Mutational analysis of a nanobody against a putative RNA pseudouridine synthase

The target is a putative RNA pseudouridine synthase from Fusobacterium mortiferum, or possibly one domain of it. Its binding site lies mainly on beta strands, where charged and hydrophobic side chains are interspersed. All structures and outcomes here are computed predictions, not measurements.

Target sequence: MHRLDRDTSGVMLFAKSEELKEKLQNDWKDIVKERIYTALVEGEIKNDTGTISSWLTESKAMKVHSSPKDNGGQHAVTHYRKIRANKDYSLLEVQLETGRKNQIRVHMESLGHPVAGDKKYGAHTNPLKRLGLHASTLAFIHPVTGELVRFSAPVPKAFLLYSK

Starting nanobody sequence: QVQLQESGGGSVQAGGSLTLSCAASGYIPWVFYMGWFRQAPGKENEGVAAIITTIDETTYADSVKGRFTISRDNAKDTVYLRMNSLKPEDTAIYYCASVRGTRFRPGNVDYWGQGTQVTVSS

Predicted structure:
Amino acid sequence: MHRLDRDTSGVMLFAKSEELKEKLQNDWKDIVKERIYTALVEGEIKNDTGTISSWLTESKAMKVHSSPKDNGGQHAVTHYRKIRANKDYSLLEVQLETGRKNQIRVHMESLGHPVAGDKKYGAHTNPLKRLGLHASTLAFIHPVTGELVRFSAPVPKAFLLYSK
Amino acid sequence: QVQLQESGGGSVQAGGSLTLSCAASGYIPWVFYMGWFRQAPGKENEGVAAIITTIDETTYADSVKGRFTISRDNAKDTVYLRMNSLKPEDTAIYYCASVRGTRFRPGNVDYWGQGTQVTVSS
């Protein structure tokens, strides 16, 4: 099952039957090959690539917090590659090893580069008038046919414009 | 081990056209660039055209802009180089490449194709 945060655009999965739904849910970790997002983040990221590994906990206020050390939370790993940047924004390709609640949003905040429009996780701007996060590609081994299936959603043009 | 396979090379008169294609023999995870390099006799490898797979943005060497077009078939994981208005100086071995890093340079290539010869006679 591939679910998006409320304001995230892009690829979503729906199962046609309860039997297929159960197979997807049970096997998801083993069959997913690519989970790629495009993020518009605030500021100019210095490194061409990076990896954020931390432990995530949820507060009573339902906000996710990131710790660099194991504090009993859920381990989360986010990889990114910089597509381009200007002084105000960076456009990132983000691949997830884990799919924790608000993972990309809290990890980008912890990097000092909040996702644009993400008031909850530290953004100061809202150029897109929406959350600057888009689920670009999902690839997995179909649990019935055994074949690789790849779905893509085009990156919204505004993401490309604000990162020029 | 994964191999990239080029096709479509050959000989053509100046002003002619060729289309190269490149397919992978297996799955290549998290590719950033797909693209083409070429090496003419006695010269260094040069980048010809590249496409960022996530956003489908293309870049071209100045010497080929307006004449060459790179494209990708997402469903088949195949990359094409359409070469129009070919010149004798386009004569080279053309190599397909995939790159996981953010720089499209020969030293950063993760998988090379075997190369396909393009010969343009005057």

Each chain is numbered sequentially, without an antibody numbering scheme. The starting nanobody is the initial working design, and each new design is made from, and compared with, the working design of the moment.

The CDR3 mutation p.Arg103Lys is predicted to preserve affinity for the target. Lysine, like arginine, forms a salt bridge with target Asp48, so either positive side chain appears adequate. The working design is unchanged.

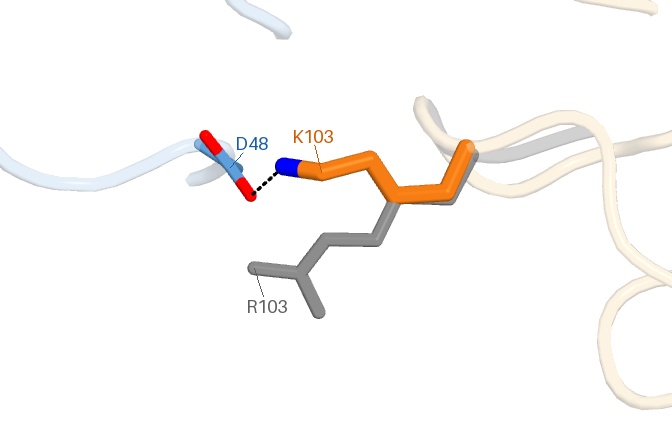
p.Arg103Lys beside target Asp48, with the old side chain in gray, the new in orange and target residues in blue. Here and below, any dashes link polar atoms that lie close in one sampled model; the discussion ignores those that don't recur across predictions.

Incorporating p.Phe32Leu in CDR1 is expected to reduce affinity. Phenylalanine lies against target Arg81 and Ile83, whereas leucine reaches only Arg81, suggesting that the larger ring is needed to span both. Binder Thr102 gains a hydrogen bond to target Asp48, while binder Arg103 loses its salt bridge. Phe32 is retained.

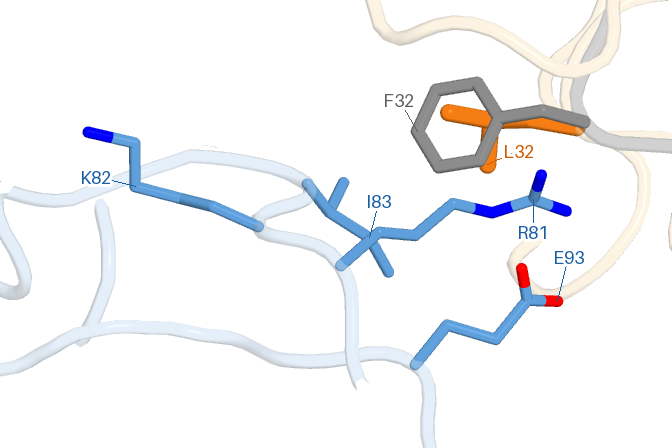
p.Phe32Leu with target Arg81, Lys82, Ile83 and Glu93.

With p.Tyr27Arg in CDR1, predicted binding falls below that of the working design. Tyrosine rests on target Lys33, Glu34 and Leu148 and hydrogen bonds to Glu34. Arginine makes a salt bridge with Glu34 but leaves Lys33 and approaches target Arg150, where repulsion may outweigh the new pairing. The salt bridge from binder Arg103 also disappears, and Tyr27 stays.

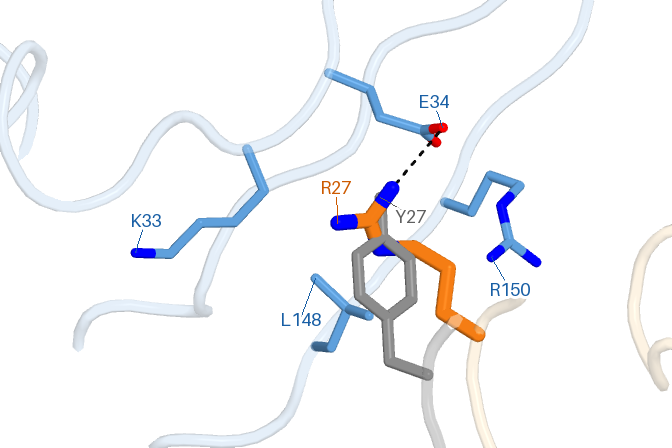
p.Tyr27Arg with target Lys33, Glu34, Leu148 and Arg150.

For p.Pro29Asn, p.Trp30Gln and p.Phe32Gln in CDR1, with p.Thr54Leu in CDR2, the predicted outcome is a large loss of affinity. No reliable binding mode emerges. Pro29 only grazes target Glu34, but Trp30 covers target Ile36, His79, Arg81 and Gln95, and Thr54 hydrogen bonds to target Glu93. Losing both aromatic rings and that hydroxyl plausibly removes much of the interface, although no single mutation can be blamed. The set is discarded.

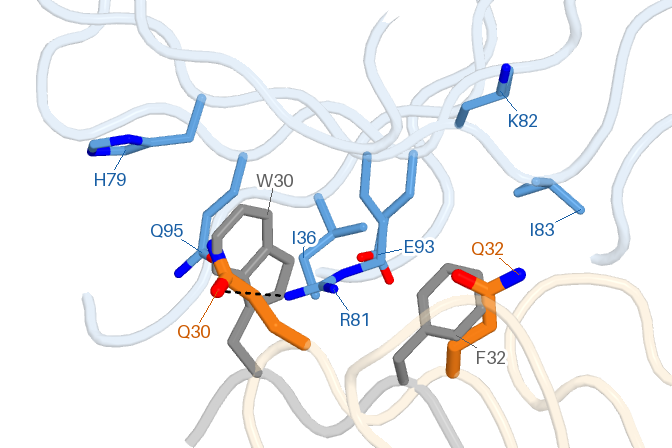
p.Trp30Gln and p.Phe32Gln with target Ile36, His79, Arg81, Lys82, Ile83, Glu93 and Gln95.

The design carrying p.Ile55Gln in CDR2 is predicted to bind far more weakly than the working design. Isoleucine sits against a hydrophobic patch formed by target Ile83, Val155 and Leu160, and with glutamine the nanobody cannot be placed reliably. A polar amide probably pays to shed its water here without finding hydrogen bond partners. Ile55 is kept.

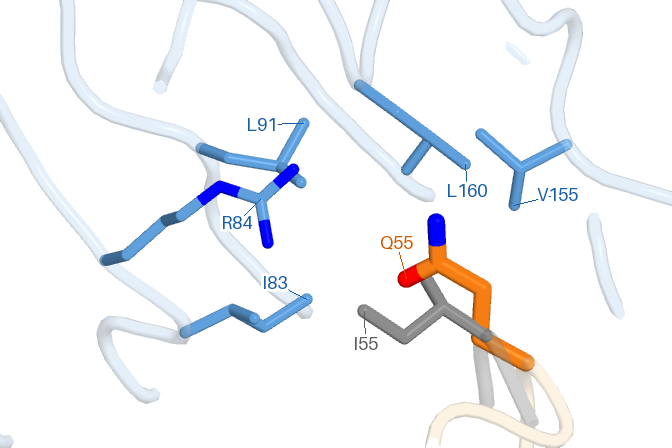
p.Ile55Gln, overlaid on the working design's pose, with target Ile83, Arg84, Leu91, Val155 and Leu160.

For this binder, p.Ile52Leu, p.Thr53Leu and p.Thr58Pro in CDR2, with p.Thr102Ser in CDR3, are together predicted to be binding-neutral. Leu52 presses on target Ile83, which isoleucine only brushes, while positions 53 and 58 make no lasting contact. Ser102 hydrogen bonds to target Asp48 but gives up threonine's contact with target Arg81. Binder Phe32 and Thr54 gain packing, and binder Arg103 loses its salt bridge. These shifts may cancel, and the set is not adopted.

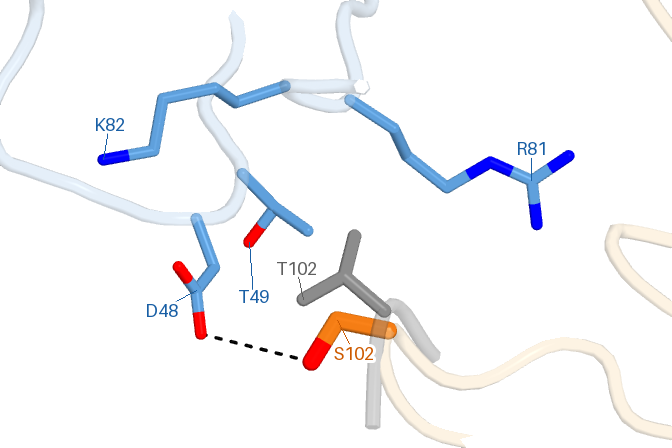
p.Thr102Ser with target Asp48, Thr49, Arg81 and Lys82.

The mutation p.Phe32Asp is predicted to reduce affinity sharply, leaving no dependable pose. Although aspartate might seem to complement target Arg81, it removes the ring covering that residue and Ile83. As with leucine, the inference is that broad nonpolar contact matters here. Phe32 remains.

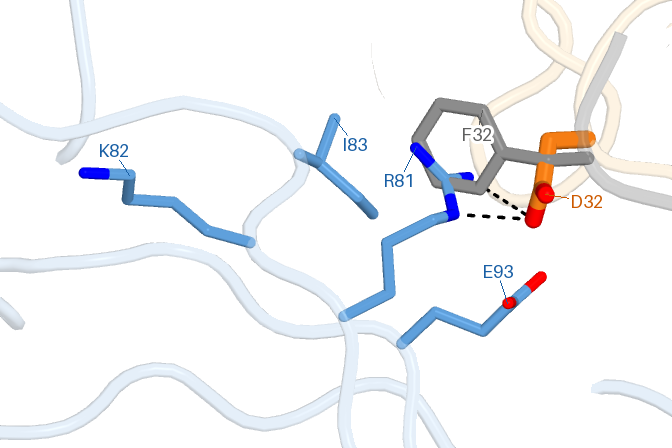
p.Phe32Asp with target Arg81, Lys82, Ile83 and Glu93.

Incorporating p.Ile52Phe in CDR2 with p.Val99Ile, p.Thr102Ser and p.Gly107Ser in CDR3 is expected to lower affinity greatly. The complex is too uncertain to interpret. Val99 and Gly107 have no stable target contact, and Ser102 is tolerated in an earlier combination. A bulky ring at position 52 might crowd target Ile83, but the cause is unresolved and the set is rejected.

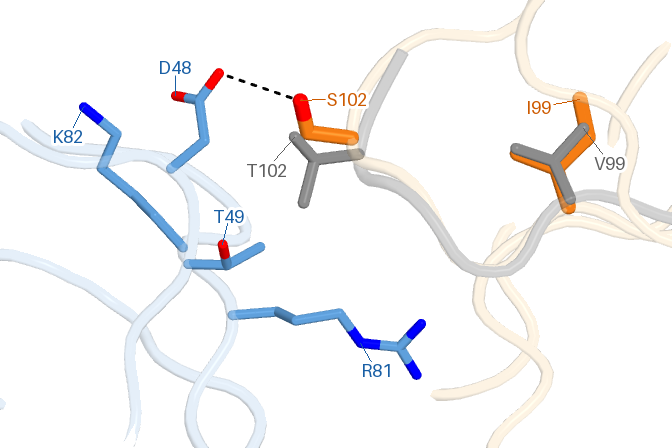
p.Thr102Ser and p.Val99Ile with target Asp48, Thr49, Arg81 and Lys82.

With p.Val31Asn and p.Tyr33Thr in CDR1 and p.Asp56Gly and p.Thr58Pro in CDR2, predicted binding drops steeply. No credible pose is found. Of the original residues, only Val31 touches the target, lightly at Arg81, so lost contacts do not explain the result. Altered loop shape is possible, and the working design stands.

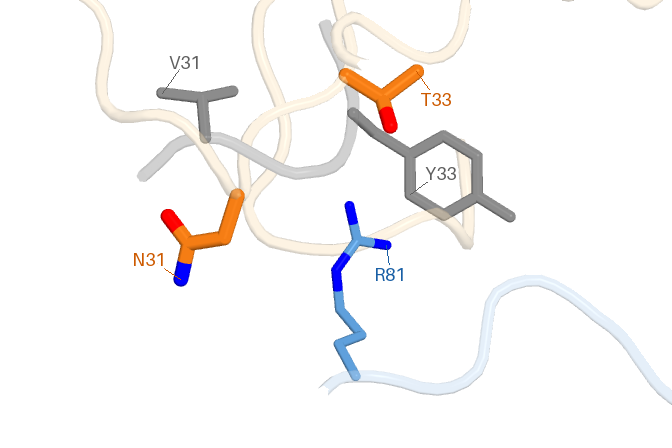
p.Val31Asn and p.Tyr33Thr with target Arg81.

For p.Val31Pro alone, the predicted outcome is a gain of affinity. Valine skims target Arg81, and proline makes only slight contact with Arg81 and Glu93. Binder Phe32, however, now also reaches target Lys82, while binder Thr102 leaves Arg81. Proline restricts the backbone and may hold CDR1 in a shape that presents its aromatic rings well. This becomes the working design.

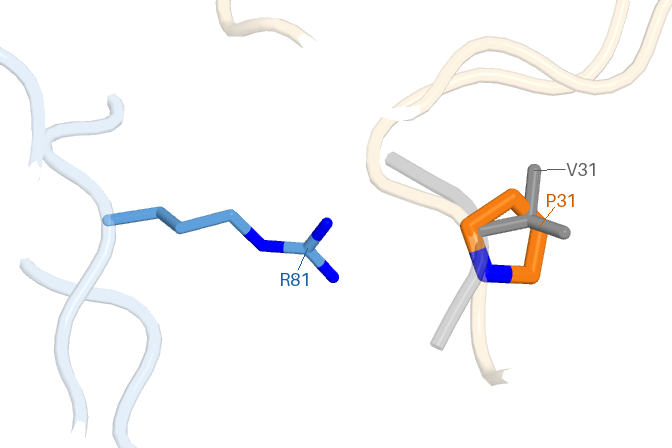
p.Val31Pro with target Arg81.

The design carrying p.Thr102Ala is predicted to be weaker than this working design. Threonine here both touches and hydrogen bonds to target Asp48, whereas alanine keeps only the touch, so the hydroxyl probably contributes. CDR1 also shifts: Tyr27 loses packing on target Glu34, Trp30 loses its backbone hydrogen bond to target Arg81, and Phe32 trades target Lys82 for Glu93. Thr102 is retained.

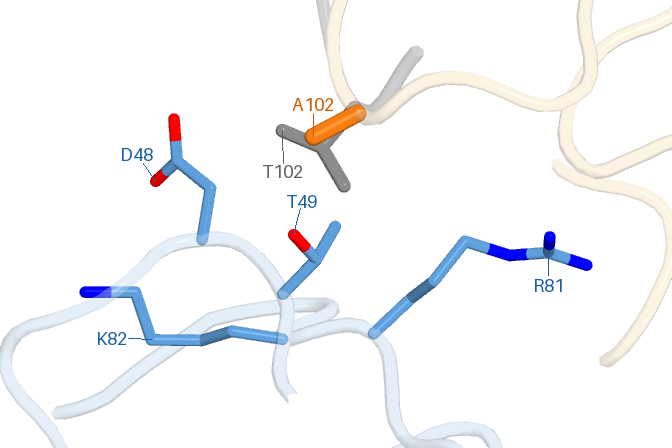
p.Thr102Ala with target Asp48, Thr49, Arg81 and Lys82.

For this binder, p.Trp30Arg is predicted to hinder binding severely. In the working design, tryptophan lies against target Glu34, Ile36, Thr137 and Arg150 and hydrogen bonds to Glu93. Arginine keeps the Ile36 contact and a backbone hydrogen bond to target Arg81, and forms a salt bridge with Glu34. It loses the other interactions and brings positive charge near Arg150, so the ion pair seems a poor substitute for the indole ring. Trp30 stays.

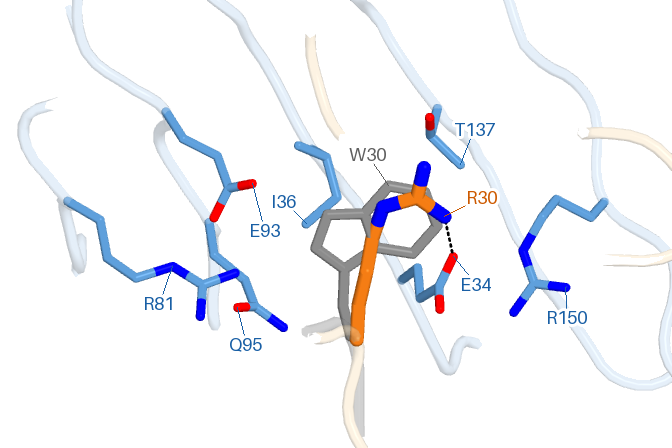
p.Trp30Arg with target Glu34, Ile36, Arg81, Glu93, Gln95, Thr137 and Arg150.

The combination of p.Pro31Ile, p.Arg100Asn, p.Thr102Ser and p.Gly107Ser is predicted to reduce affinity. Ile31 gains a backbone hydrogen bond to target Arg81, and Asn100 in CDR3 bonds to that residue in place of the Arg100 backbone. Ser102 loses the hydrogen bond to target Asp48, and Ser107 stays clear of the target. Binder Trp30 loses its bond to target Glu93, and binder Phe32 leaves target Lys82. This fits a structural role for Pro31 without isolating it, and the set is dropped.

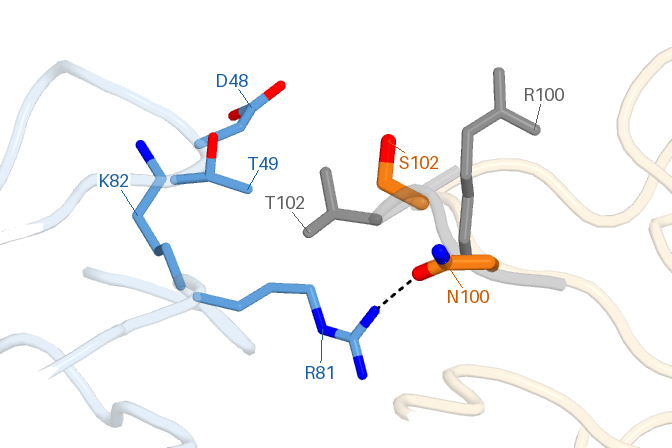
p.Thr102Ser and p.Arg100Asn with target Asp48, Thr49, Arg81 and Lys82.

Incorporating p.Ile55Ser is expected to cut affinity substantially. Isoleucine's packing against target Ile83 and Leu160 is removed, and no trustworthy pose remains. Serine is small and glutamine long, yet both are polar, suggesting that this patch needs a hydrophobic partner. Ile55 is kept.

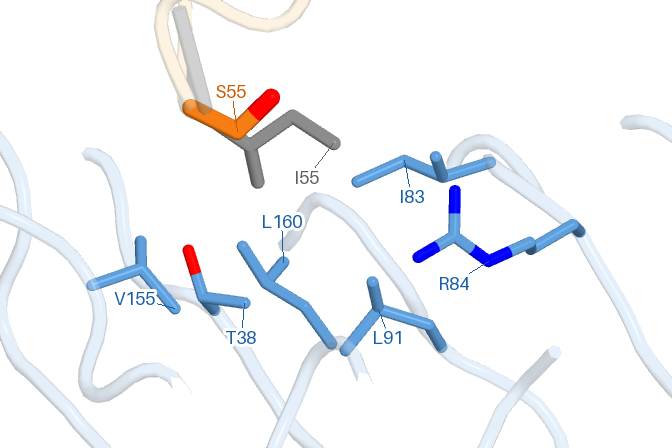
p.Ile55Ser, overlaid on the working design's pose, with target Thr38, Ile83, Arg84, Leu91, Val155 and Leu160.

With p.Tyr27Glu, p.Trp30Gln, p.Pro31Gln and p.Phe32Lys, predicted binding is far below that of the working design. The binding mode becomes indeterminate. CDR1 exchanges its proline, and the rings covering target Lys33, Ile36 and Ile83, for flexible polar side chains. Individual effects cannot be separated, but the result agrees with the single mutations at positions 27, 30 and 32. None is carried forward.

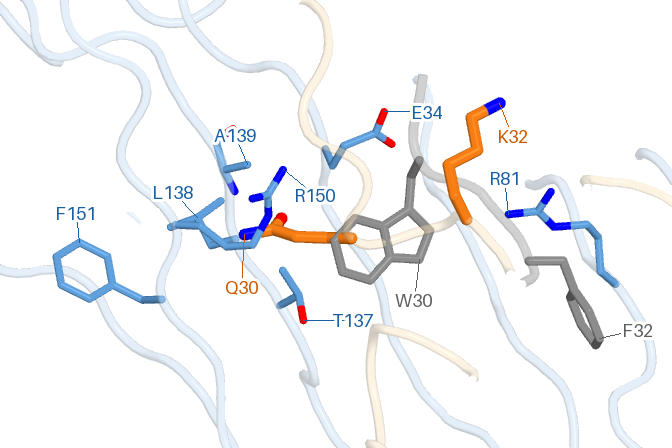
p.Trp30Gln and p.Phe32Lys, overlaid on the working design's pose, with target Glu34, Arg81, Thr137, Leu138, Ala139, Arg150 and Phe151.

For p.Tyr33Thr, p.Thr58Pro, p.Arg103Lys and p.Gly107Glu together, the predicted outcome is a gain of affinity. Positions 33, 58 and 107 make no persistent target contact before or after, and Lys103, like Arg103 in the working design, only grazes target Asp48. The contacts do not explain the gain, and no one mutation can be credited. Thr33 and Pro58 also occur in an earlier, much poorer design, so their effect may depend on context. All four are adopted.

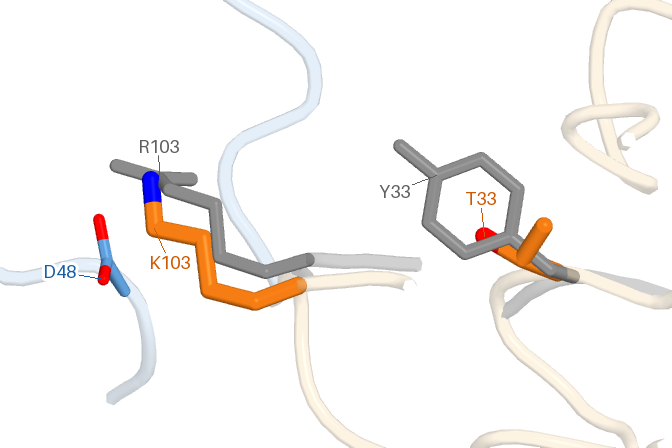
p.Arg103Lys and p.Tyr33Thr with target Asp48.

This design is the best overall, carrying p.Val31Pro, p.Tyr33Thr, p.Thr58Pro, p.Arg103Lys and p.Gly107Glu. It is predicted to bind far better than the starting nanobody, although confidence in its modelled interface is only moderate.

Final nanobody sequence: QVQLQESGGGSVQAGGSLTLSCAASGYIPWPFTMGWFRQAPGKENEGVAAIITTIDEPTYADSVKGRFTISRDNAKDTVYLRMNSLKPEDTAIYYCASVRGTKFRPENVDYWGQGTQVTVSS

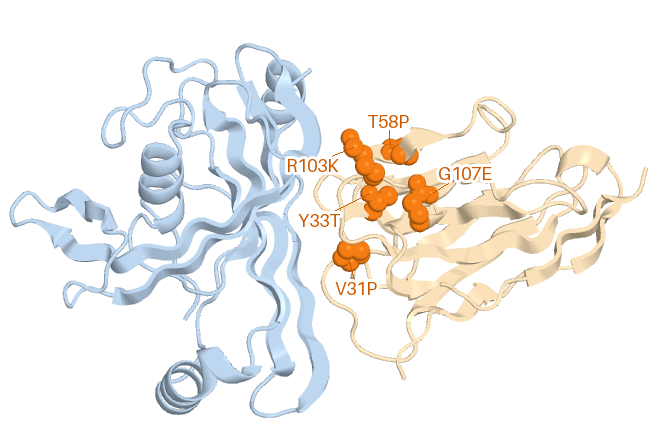
The whole final complex, with the target in pale blue, the binder in pale orange and side chains that differ from the start as orange spheres.

Against this target, the predictions favor an aromatic CDR1 and a hydrophobic anchor in CDR2. Binder Tyr27 covers target Lys33 and Leu148, Trp30 spans Glu34, Ile36, Thr137 and Arg150, and Phe32 lies across Arg81, Lys82 and Ile83. Binder Ile55 meets the patch of target Ile83, Leu91, Val155 and Leu160. Proline is favored at binder position 31, perhaps for loop shape, and threonine over alanine at 102, beside target Asp48. Binder Thr54 and the Arg100 backbone hydrogen bond to target Glu93 and Arg81, respectively, and binder Glu57 pairs with target Arg84, though none is tested alone. The predictions disfavor polar residues at binder position 55, smaller or charged residues at 32, and arginine at 27 or 30, where a salt bridge to target Glu34 comes with like charge beside Arg150.